Biochemist: The target is peroxiredoxin-6: MPGLLLGDVFPNFEAEATTGKLKLHEFLEDSWGVLFSHPRDYTPVCTTELGRAARLASEFSKRNVKMIALSIDCLEDHHGWTKDILAYNCEESDCCALPFPIIADSKRELAVALGMLDPDEKDKDGMPLTARCVFIIGPDKRLKLSLLYPATTGRNFDEILRVVDSLQLTAGKRVATPADWQPGDCVMVPPNMPEEEAASLFSGGVYTKDLPSGKKYLRYTPQP

The starting minibinder is: GVDELQRMVDRMLQMMQNMYRQIMKTMEEAGASEEELQAMKELYEKMHRETVEFYEREKERLQQ

The two are predicted to dock like this:
């Protein structure tokens, strides 16, 4: 059973990061947060992931999202590894720093508290590494979404961005995003919303899909 | 509220225990040394204790 559920206040932990001491809620201020762990510095999948996260940093910043990386590696490794990430994913010499801190959870304290240890991934001494976790934290400091990936599946940071778009849209509007939604696509009217209320809220109109059951719950409206 | 906080902490403690049991089992099956198993046990016990202590401090703060 997961420890943190959707809507729980995310723990206001303190940690050492490449940018100095970090206290989570104070670091985030009024922004959204994306906290993502990786198994180990100086490895190929992790390097491509943090490189991609760095390339998308302006897109996250536009959405008022701060990113925070984490692994069990020490600060010295994070600093040294940053050069590899930048060289791989930024071909211009003016890229000299990652646009997000990397937490050094070298004692595995956050990994244990937040349930990020992967039983199938071990360091050379047999001690567990972190999985590829993602926690998306709202401005209210509550957990909005989490992902848990195995070490062999690199994460799609465009998908994380898409999910942020959905979360931000649905936080402000009484809609849901359908399967395979991309920003700008039609959205779904809540199944329990009466037709008159939906017509009042969604001036772009409501399309109801005809279904074999004859039930009218599958309703779409242009993105508000 | 105090009740919401208590339920969250109880879930965190249960998750930590479940994860610890699985990690220890996997480490034992992989032939981890007694020193490595002891280190993981001490980490788990530390984090369990600190989580309980955090909850007690937050409960006092909310009751002010």
């Amino acid at each position: 059973m997961p420890g943190l559920l959707l809507g729980d206040v995310f723990p206001n932990f303190e940690a050492e990061a490449t940018t100095g001491k970090l206290k989570l809620h104070e670091f985030l201020e009024d922004s959204w947060g994306v906290l993502f762990s990786h198994p180990r510095d100086y490895t190929p999948v992790c390097t491509t992931e943090l490189g991609r996260a760095a390339r998308l940093a302006s897109e996250f910043s536009k959405r008022n999202v701060k990113m925070i990386a984490l692994s069990i590696d020490c600060l010295e490794d994070h600093h040294g590894w940053t050069k590899d990430i930048l060289a791989y994913n930024c071909e211009e010499s003016d890229c000299c720093a990652l646009p997000f801190p990397i937490i050094a959870d070298s004692k595995r304290e956050l990994a244990v508290a937040l349930g990020m240890l992967d039983p199938d991934e071990k360091d050379k001494d047999g001690m567990p590494l972190t999985a590829r976790c993602v926690f998306i934290i709202g401005p209210d400091k509550r957990l909005k979404l989490s992902l848990l990936y195995p070490a062999t599946t690199g994460r799609n940071f465009d998908e994380i961005l898409r999910v942020v778009d959905s979360l931000q849209l649905t936080a402000g509007k009484r809609v849901a995003t359908p399967a395979d939604w991309q920003p700008g696509d039609c959205v779904m009217v809540p199944p329990n919303m009466p037709e008159e209320e939906a017509a009042s809220l969604f001036s772009g109109g409501v399309y109801t899909k005809d279904l074999p059951s004859g039930k009218k719950y599958l309703r779409y409206t242009p993105q508000p | 509220g105090v009740d919401e906080l208590q339920r969250m902490v109880d879930r965190m403690l249960q998750m930590m225990q479940n994860m610890y049991r699985q990690i220890m089992k996997t480490m034992e099956e992989a032939g981890a040394s007694e020193e490595e198993l002891q280190a993981m046990k001490e980490l788990y016990e530390k984090m369990h204790r600190e989580t309980v202590e955090f909850y007690e401090r937050e409960k006092e703060r909310l009751q002010q």

How does it sit on the target?

Structural biologist: It uses two helices. The first runs from the target's N-terminal loop, around Gly3, Leu4 and Asp8, to the loop carrying Pro119. The second covers the target's helical Glu109 and Val112 and reaches its Met127 and Pro128. The structures are computed, so take every effect on binding as a prediction rather than a measurement.

Biochemist: With that design as the incumbent, how would arginine in place of Met8 change the binder's engagement?

Structural biologist: It greatly weakens predicted engagement. Met8, on the first helix, lies against the target's Leu4 and Asp8, while the mutant has no reliable placement. Arginine might seem a partner for Asp8, but losing nonpolar contact with Leu4 probably matters more.

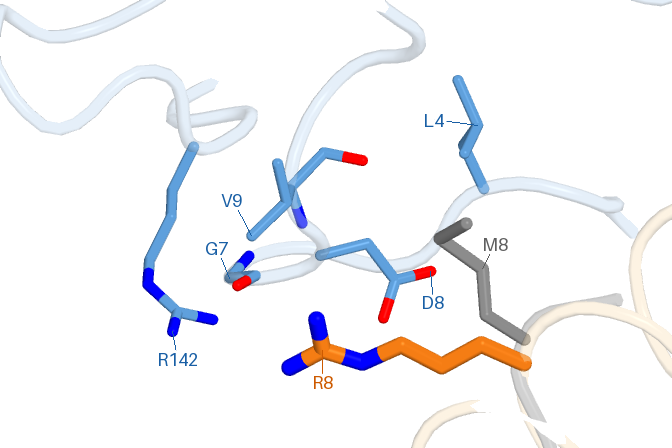
Arginine (orange) in place of Met8 (gray), overlaid on the incumbent's pose, with target Leu4, Asp8 and Arg142 in blue. The close-ups each come from a single predicted structure, whose polar contacts are dashed; the description keeps to bonds found in a majority of the models.

Biochemist: True or false: asparagine in place of Met12 would cost the binder some binding.

Structural biologist: True, much of the predicted binding is lost. One turn beyond Met8, this methionine covers the target's Gly3 and Leu4. With asparagine, no convincing complex forms, perhaps because a short, polar amide cannot supply that greasy surface.

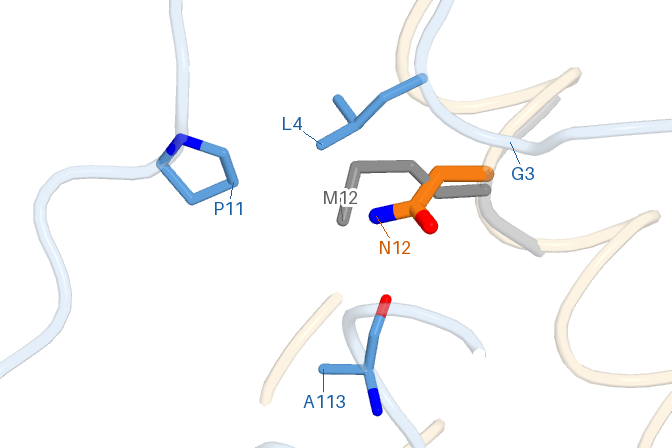
Asparagine in place of Met12, overlaid on the incumbent's pose, with target Gly3, Leu4, Pro11 and Ala113.

Biochemist: Does phenylalanine in place of the binder's Met8 hurt binding?

Structural biologist: Yes, it is predicted to hurt badly. The binder's position becomes uncertain, although phenylalanine is hydrophobic too. Together with the arginine mutant, this suggests that the surface at target Leu4 and Asp8 prefers something both nonpolar and flexible.

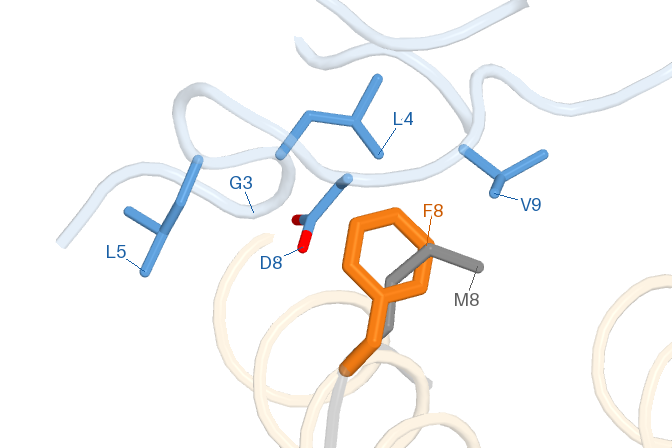
Phenylalanine in place of Met8, overlaid on the incumbent's pose, with target Leu4, Leu5 and Asp8.

Biochemist: On the binder's second helix, how would glutamate in place of Lys46 affect engagement?

Structural biologist: Modelled engagement weakens sharply. Lys46 makes a salt bridge with target Glu109, and the mutant cannot be placed with confidence. The binder's Glu50 already lies near Glu109, so reversing the charge probably adds repulsion as well as removing an attraction.

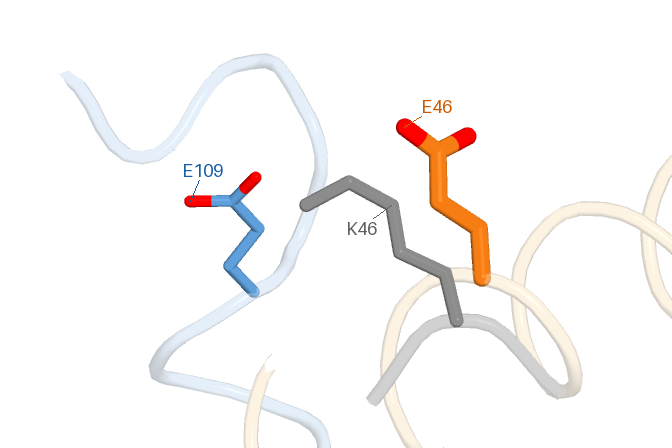
Glutamate in place of Lys46, with target Glu109.

Biochemist: True or false: isoleucine in place of that same Lys46 would cost binding.

Structural biologist: True, the predicted loss is large, with no dependable binding arrangement. Isoleucine neither repels target Glu109 nor pairs with it, which suggests that losing the positive charge is costly in itself.

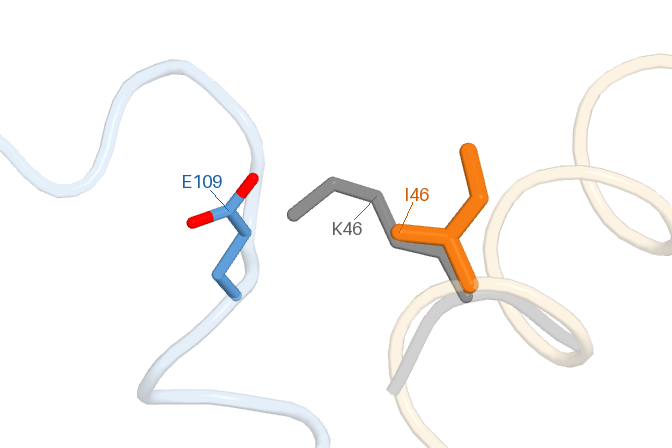
Isoleucine in place of Lys46, overlaid on the incumbent's pose, with target Glu109.

Biochemist: Does arginine in place of the binder's Leu43 hurt?

Structural biologist: Yes, computed binding suffers heavily. Leu43, on the second helix, nestles against the target's Arg108, Glu109 and Val112. The mutant finds no clear seat. I infer that a long, charged side chain suits Val112 poorly and may be repelled by Arg108.

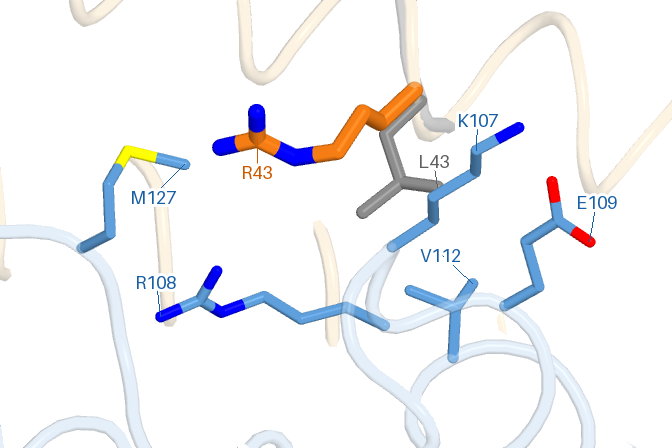
Arginine in place of Leu43, overlaid on the incumbent's pose, with target Arg108, Glu109 and Val112.

Biochemist: What would asparagine in place of the binder's Lys46 do to engagement?

Structural biologist: It is expected to weaken it greatly, leaving the complex ill defined. Asparagine is polar, but short and neutral. Glutamate, isoleucine and asparagine all lack lysine's charge and reach toward target Glu109, which is the simplest explanation for their shared result.

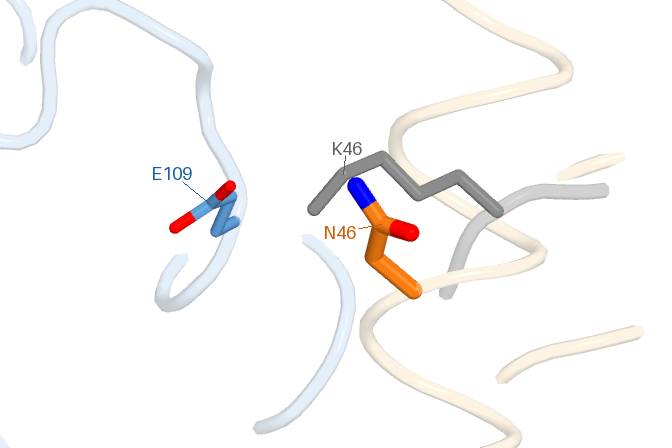
Asparagine in place of Lys46, with target Glu109.

Biochemist: True or false: alanine in place of Glu60 would cost the binder some binding.

Structural biologist: False; predicted binding rises greatly, and this mutant becomes the incumbent. Neither side chain at this second-helix position touches the target consistently. Elsewhere, the binder's Thr26 gains hydrogen bonds to target Lys122 and the backbone of target Pro119. Alanine favors helices and might steady the binder, but the contacts do not explain how the effect reaches Thr26.

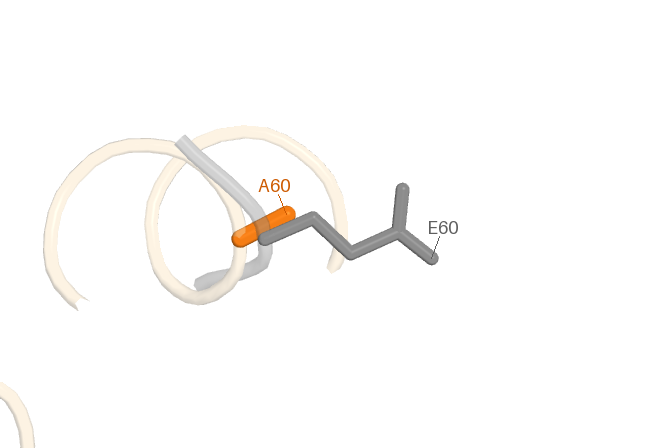
Alanine in place of Glu60, with no target residue near enough to show.

Biochemist: With Ala60 carried forward, how would glutamate in place of the binder's Gln14 alter engagement?

Structural biologist: Predicted engagement falls steeply. Gln14, on the first helix, has no stable contact with the target, yet the mutant lacks a trustworthy docking position. The added negative charge may matter, but the contacts leave this unexplained.

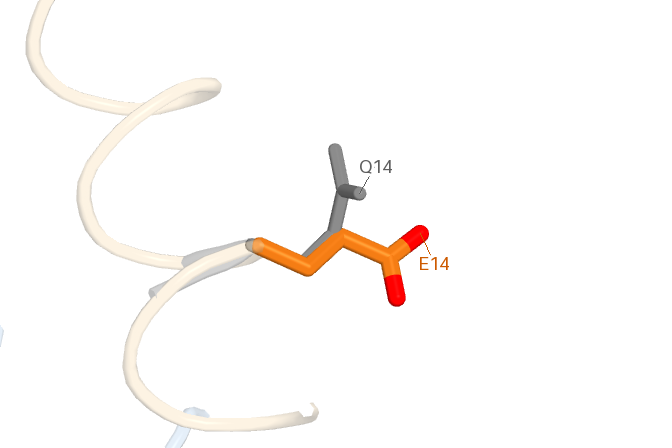
Glutamate in place of Gln14, overlaid on the incumbent's pose, with no target residue near enough to show.

Biochemist: Does histidine in place of the binder's Met15 hurt binding?

Structural biologist: Yes, severely, according to the prediction. In the starting design, this first-helix methionine spans the target's Pro2 and Gly3 on one side and Leu114 and Gly115 on the other. Histidine gives no reliable complex, plausibly because its rigid, polar ring cannot mold itself between them.

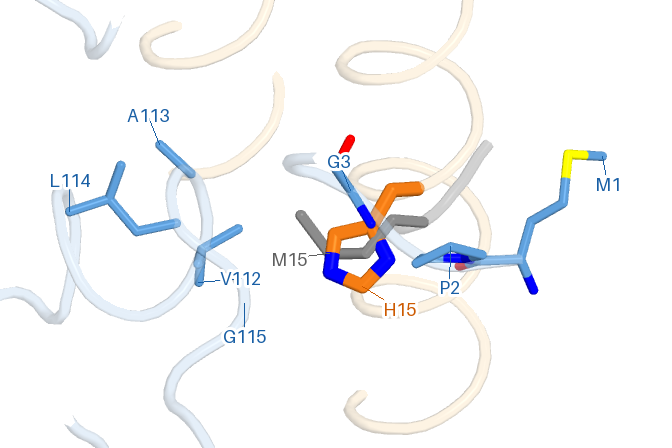
Histidine in place of Met15, with target Pro2, Gly3, Leu114 and Gly115.

Biochemist: True or false: arginine in place of the binder's Gln22 would sacrifice some binding.

Structural biologist: False; there is a large predicted gain, so Arg22 joins Ala60 in the incumbent. Both glutamine and arginine lean on target Pro119 from the first helix, so no new contact at this position explains it. Attraction to the nearby target Asp120 is conceivable, though no salt bridge appears.

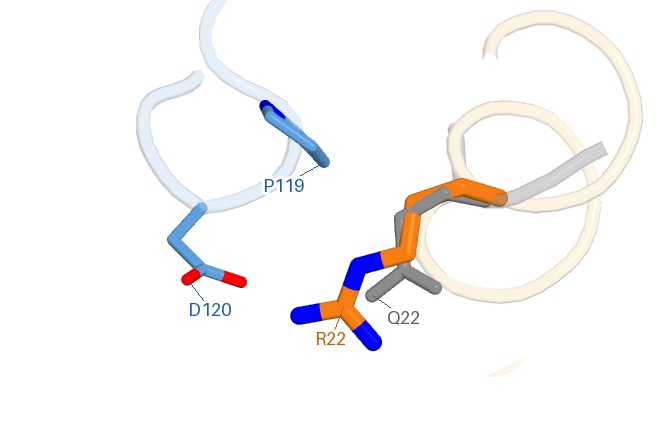
Arginine in place of Gln22, with target Pro119 and Asp120.

Biochemist: Does glutamine in place of the binder's Arg11 hurt binding?

Structural biologist: Yes, modelled binding drops a long way. From the first helix, Arg11 hydrogen-bonds to the target's Gly3 backbone, rests against its Gly3 and Leu5, and forms a salt bridge with its Asp8. The mutant's placement is uncertain. Shorter and uncharged, glutamine probably cannot do those jobs together.

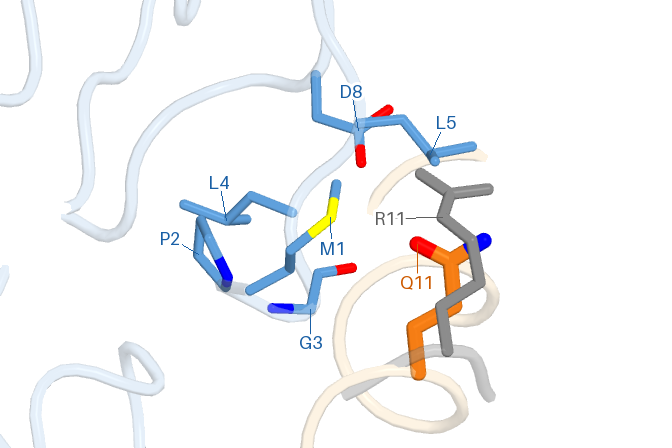
Glutamine in place of Arg11, with target Gly3, Leu5 and Asp8.

Biochemist: How would tryptophan in place of Thr26 change the binder's engagement?

Structural biologist: It is predicted to weaken it drastically. Thr26, late in the first helix, touches target Pro119 and hydrogen-bonds to that residue's backbone and to target Lys122. No credible arrangement emerges with tryptophan, which lacks the hydroxyl and is probably too bulky for this loop.

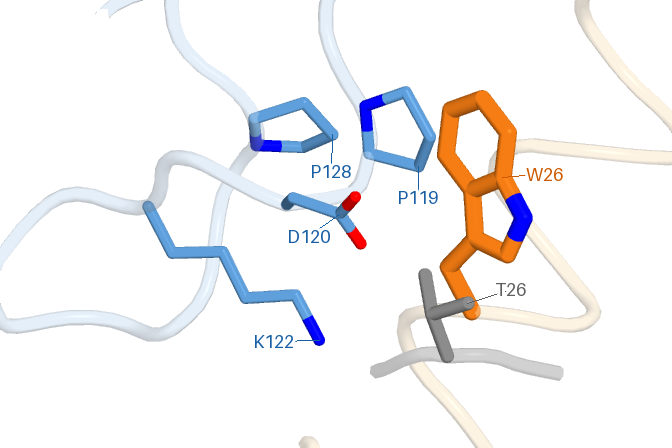
Tryptophan in place of Thr26, with target Pro119, Asp120, Lys122 and Pro128.

Biochemist: True or false: aspartate in place of the binder's Leu43 would cost binding.

Structural biologist: True, the computed loss is large. Leucine's fit against target Arg108, Glu109 and Val112 gives way to an unresolved interface. Since arginine also fares badly here, the position seems to need nonpolar packing rather than either charge.

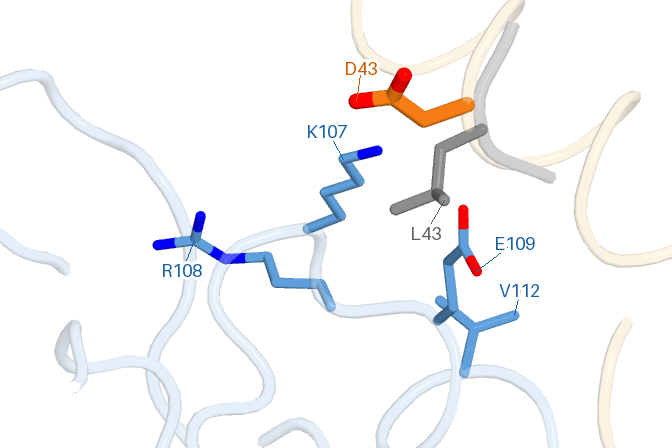
Aspartate in place of Leu43, overlaid on the incumbent's pose, with target Arg108, Glu109 and Val112.

Biochemist: Does glutamine in place of the binder's Thr26 hurt?

Structural biologist: Yes, it hurts predicted binding, though less than tryptophan does. Glutamine still touches target Pro119, but trades the hydrogen bonds to that backbone and to target Lys122 for bonding to target Asp120. The binder's Arg22 also loses contact with Pro119, as does its Met27 with Lys122. The longer side chain apparently finds a new partner at its neighbors' expense.

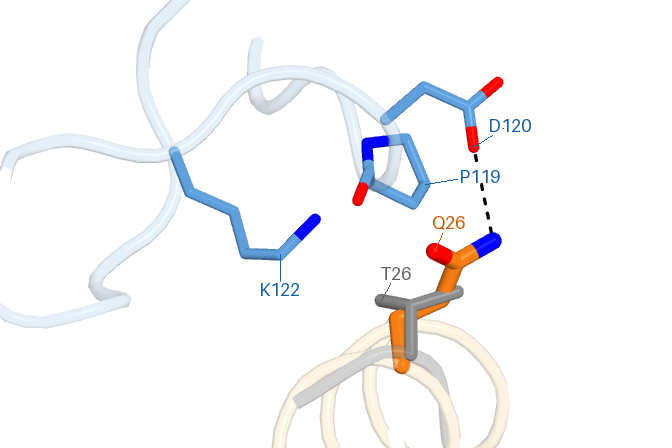
Glutamine in place of Thr26, with target Pro119, Asp120 and Lys122.

Biochemist: How would phenylalanine in place of the binder's Met12 affect engagement?

Structural biologist: Expected engagement is much weaker. Methionine fits against target Gly3 and Leu4, whereas this mutant has no well-defined position. Taken with the asparagine result, that suggests shape matters alongside hydrophobicity: a stiff ring may not fit so close to the target's backbone.

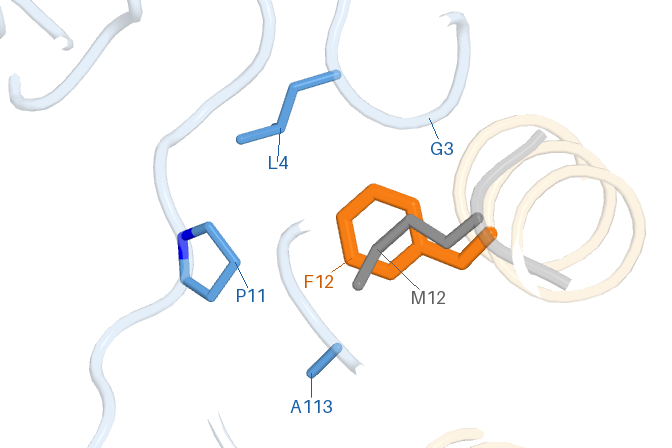
Phenylalanine in place of Met12, with target Gly3, Leu4, Pro11 and Ala113.

Biochemist: Which design comes out best overall?

Structural biologist: The one with arginine in place of Gln22 and alanine in place of Glu60. It is predicted to bind far better than the start, and its interface is modelled with confidence. Its sequence is: GVDELQRMVDRMLQMMQNMYRRIMKTMEEAGASEEELQAMKELYEKMHRETVEFYEREKARLQQ

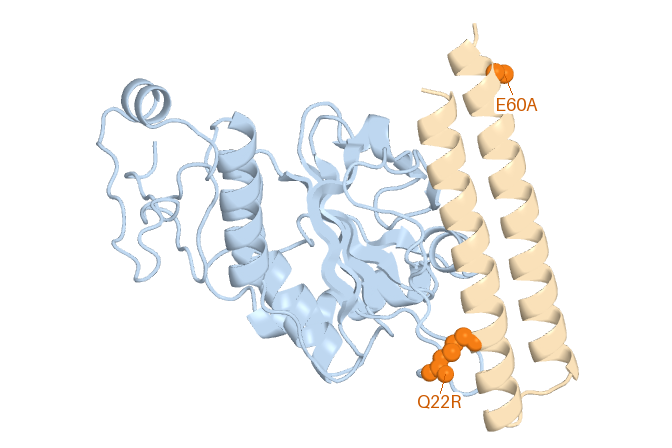
The whole final complex, with the target pale blue, the binder pale orange, and the binder's Arg22 and Ala60 side chains as orange spheres.

Biochemist: So what does this target want from a binder?

Structural biologist: The predictions favor a pliable, nonpolar core: binder methionines at 8, 12 and 15 against the target's N-terminal loop, and Leu43 against target Val112. Around that core they favor long, positive side chains, with binder Arg11 meeting target Asp8 and binder Lys46 meeting target Glu109. At the target's Pro119 loop, they prefer arginine at binder position 22 and a small, hydrogen-bonding threonine at 26. Away from direct contact, they favor the binder's Ala60 and Gln14 over glutamate, for reasons that remain unclear.

They argue against phenylalanine at binder positions 8 and 12, polar or charged replacements in the core, removing the positive charge at 11 or 46, and larger side chains at 26.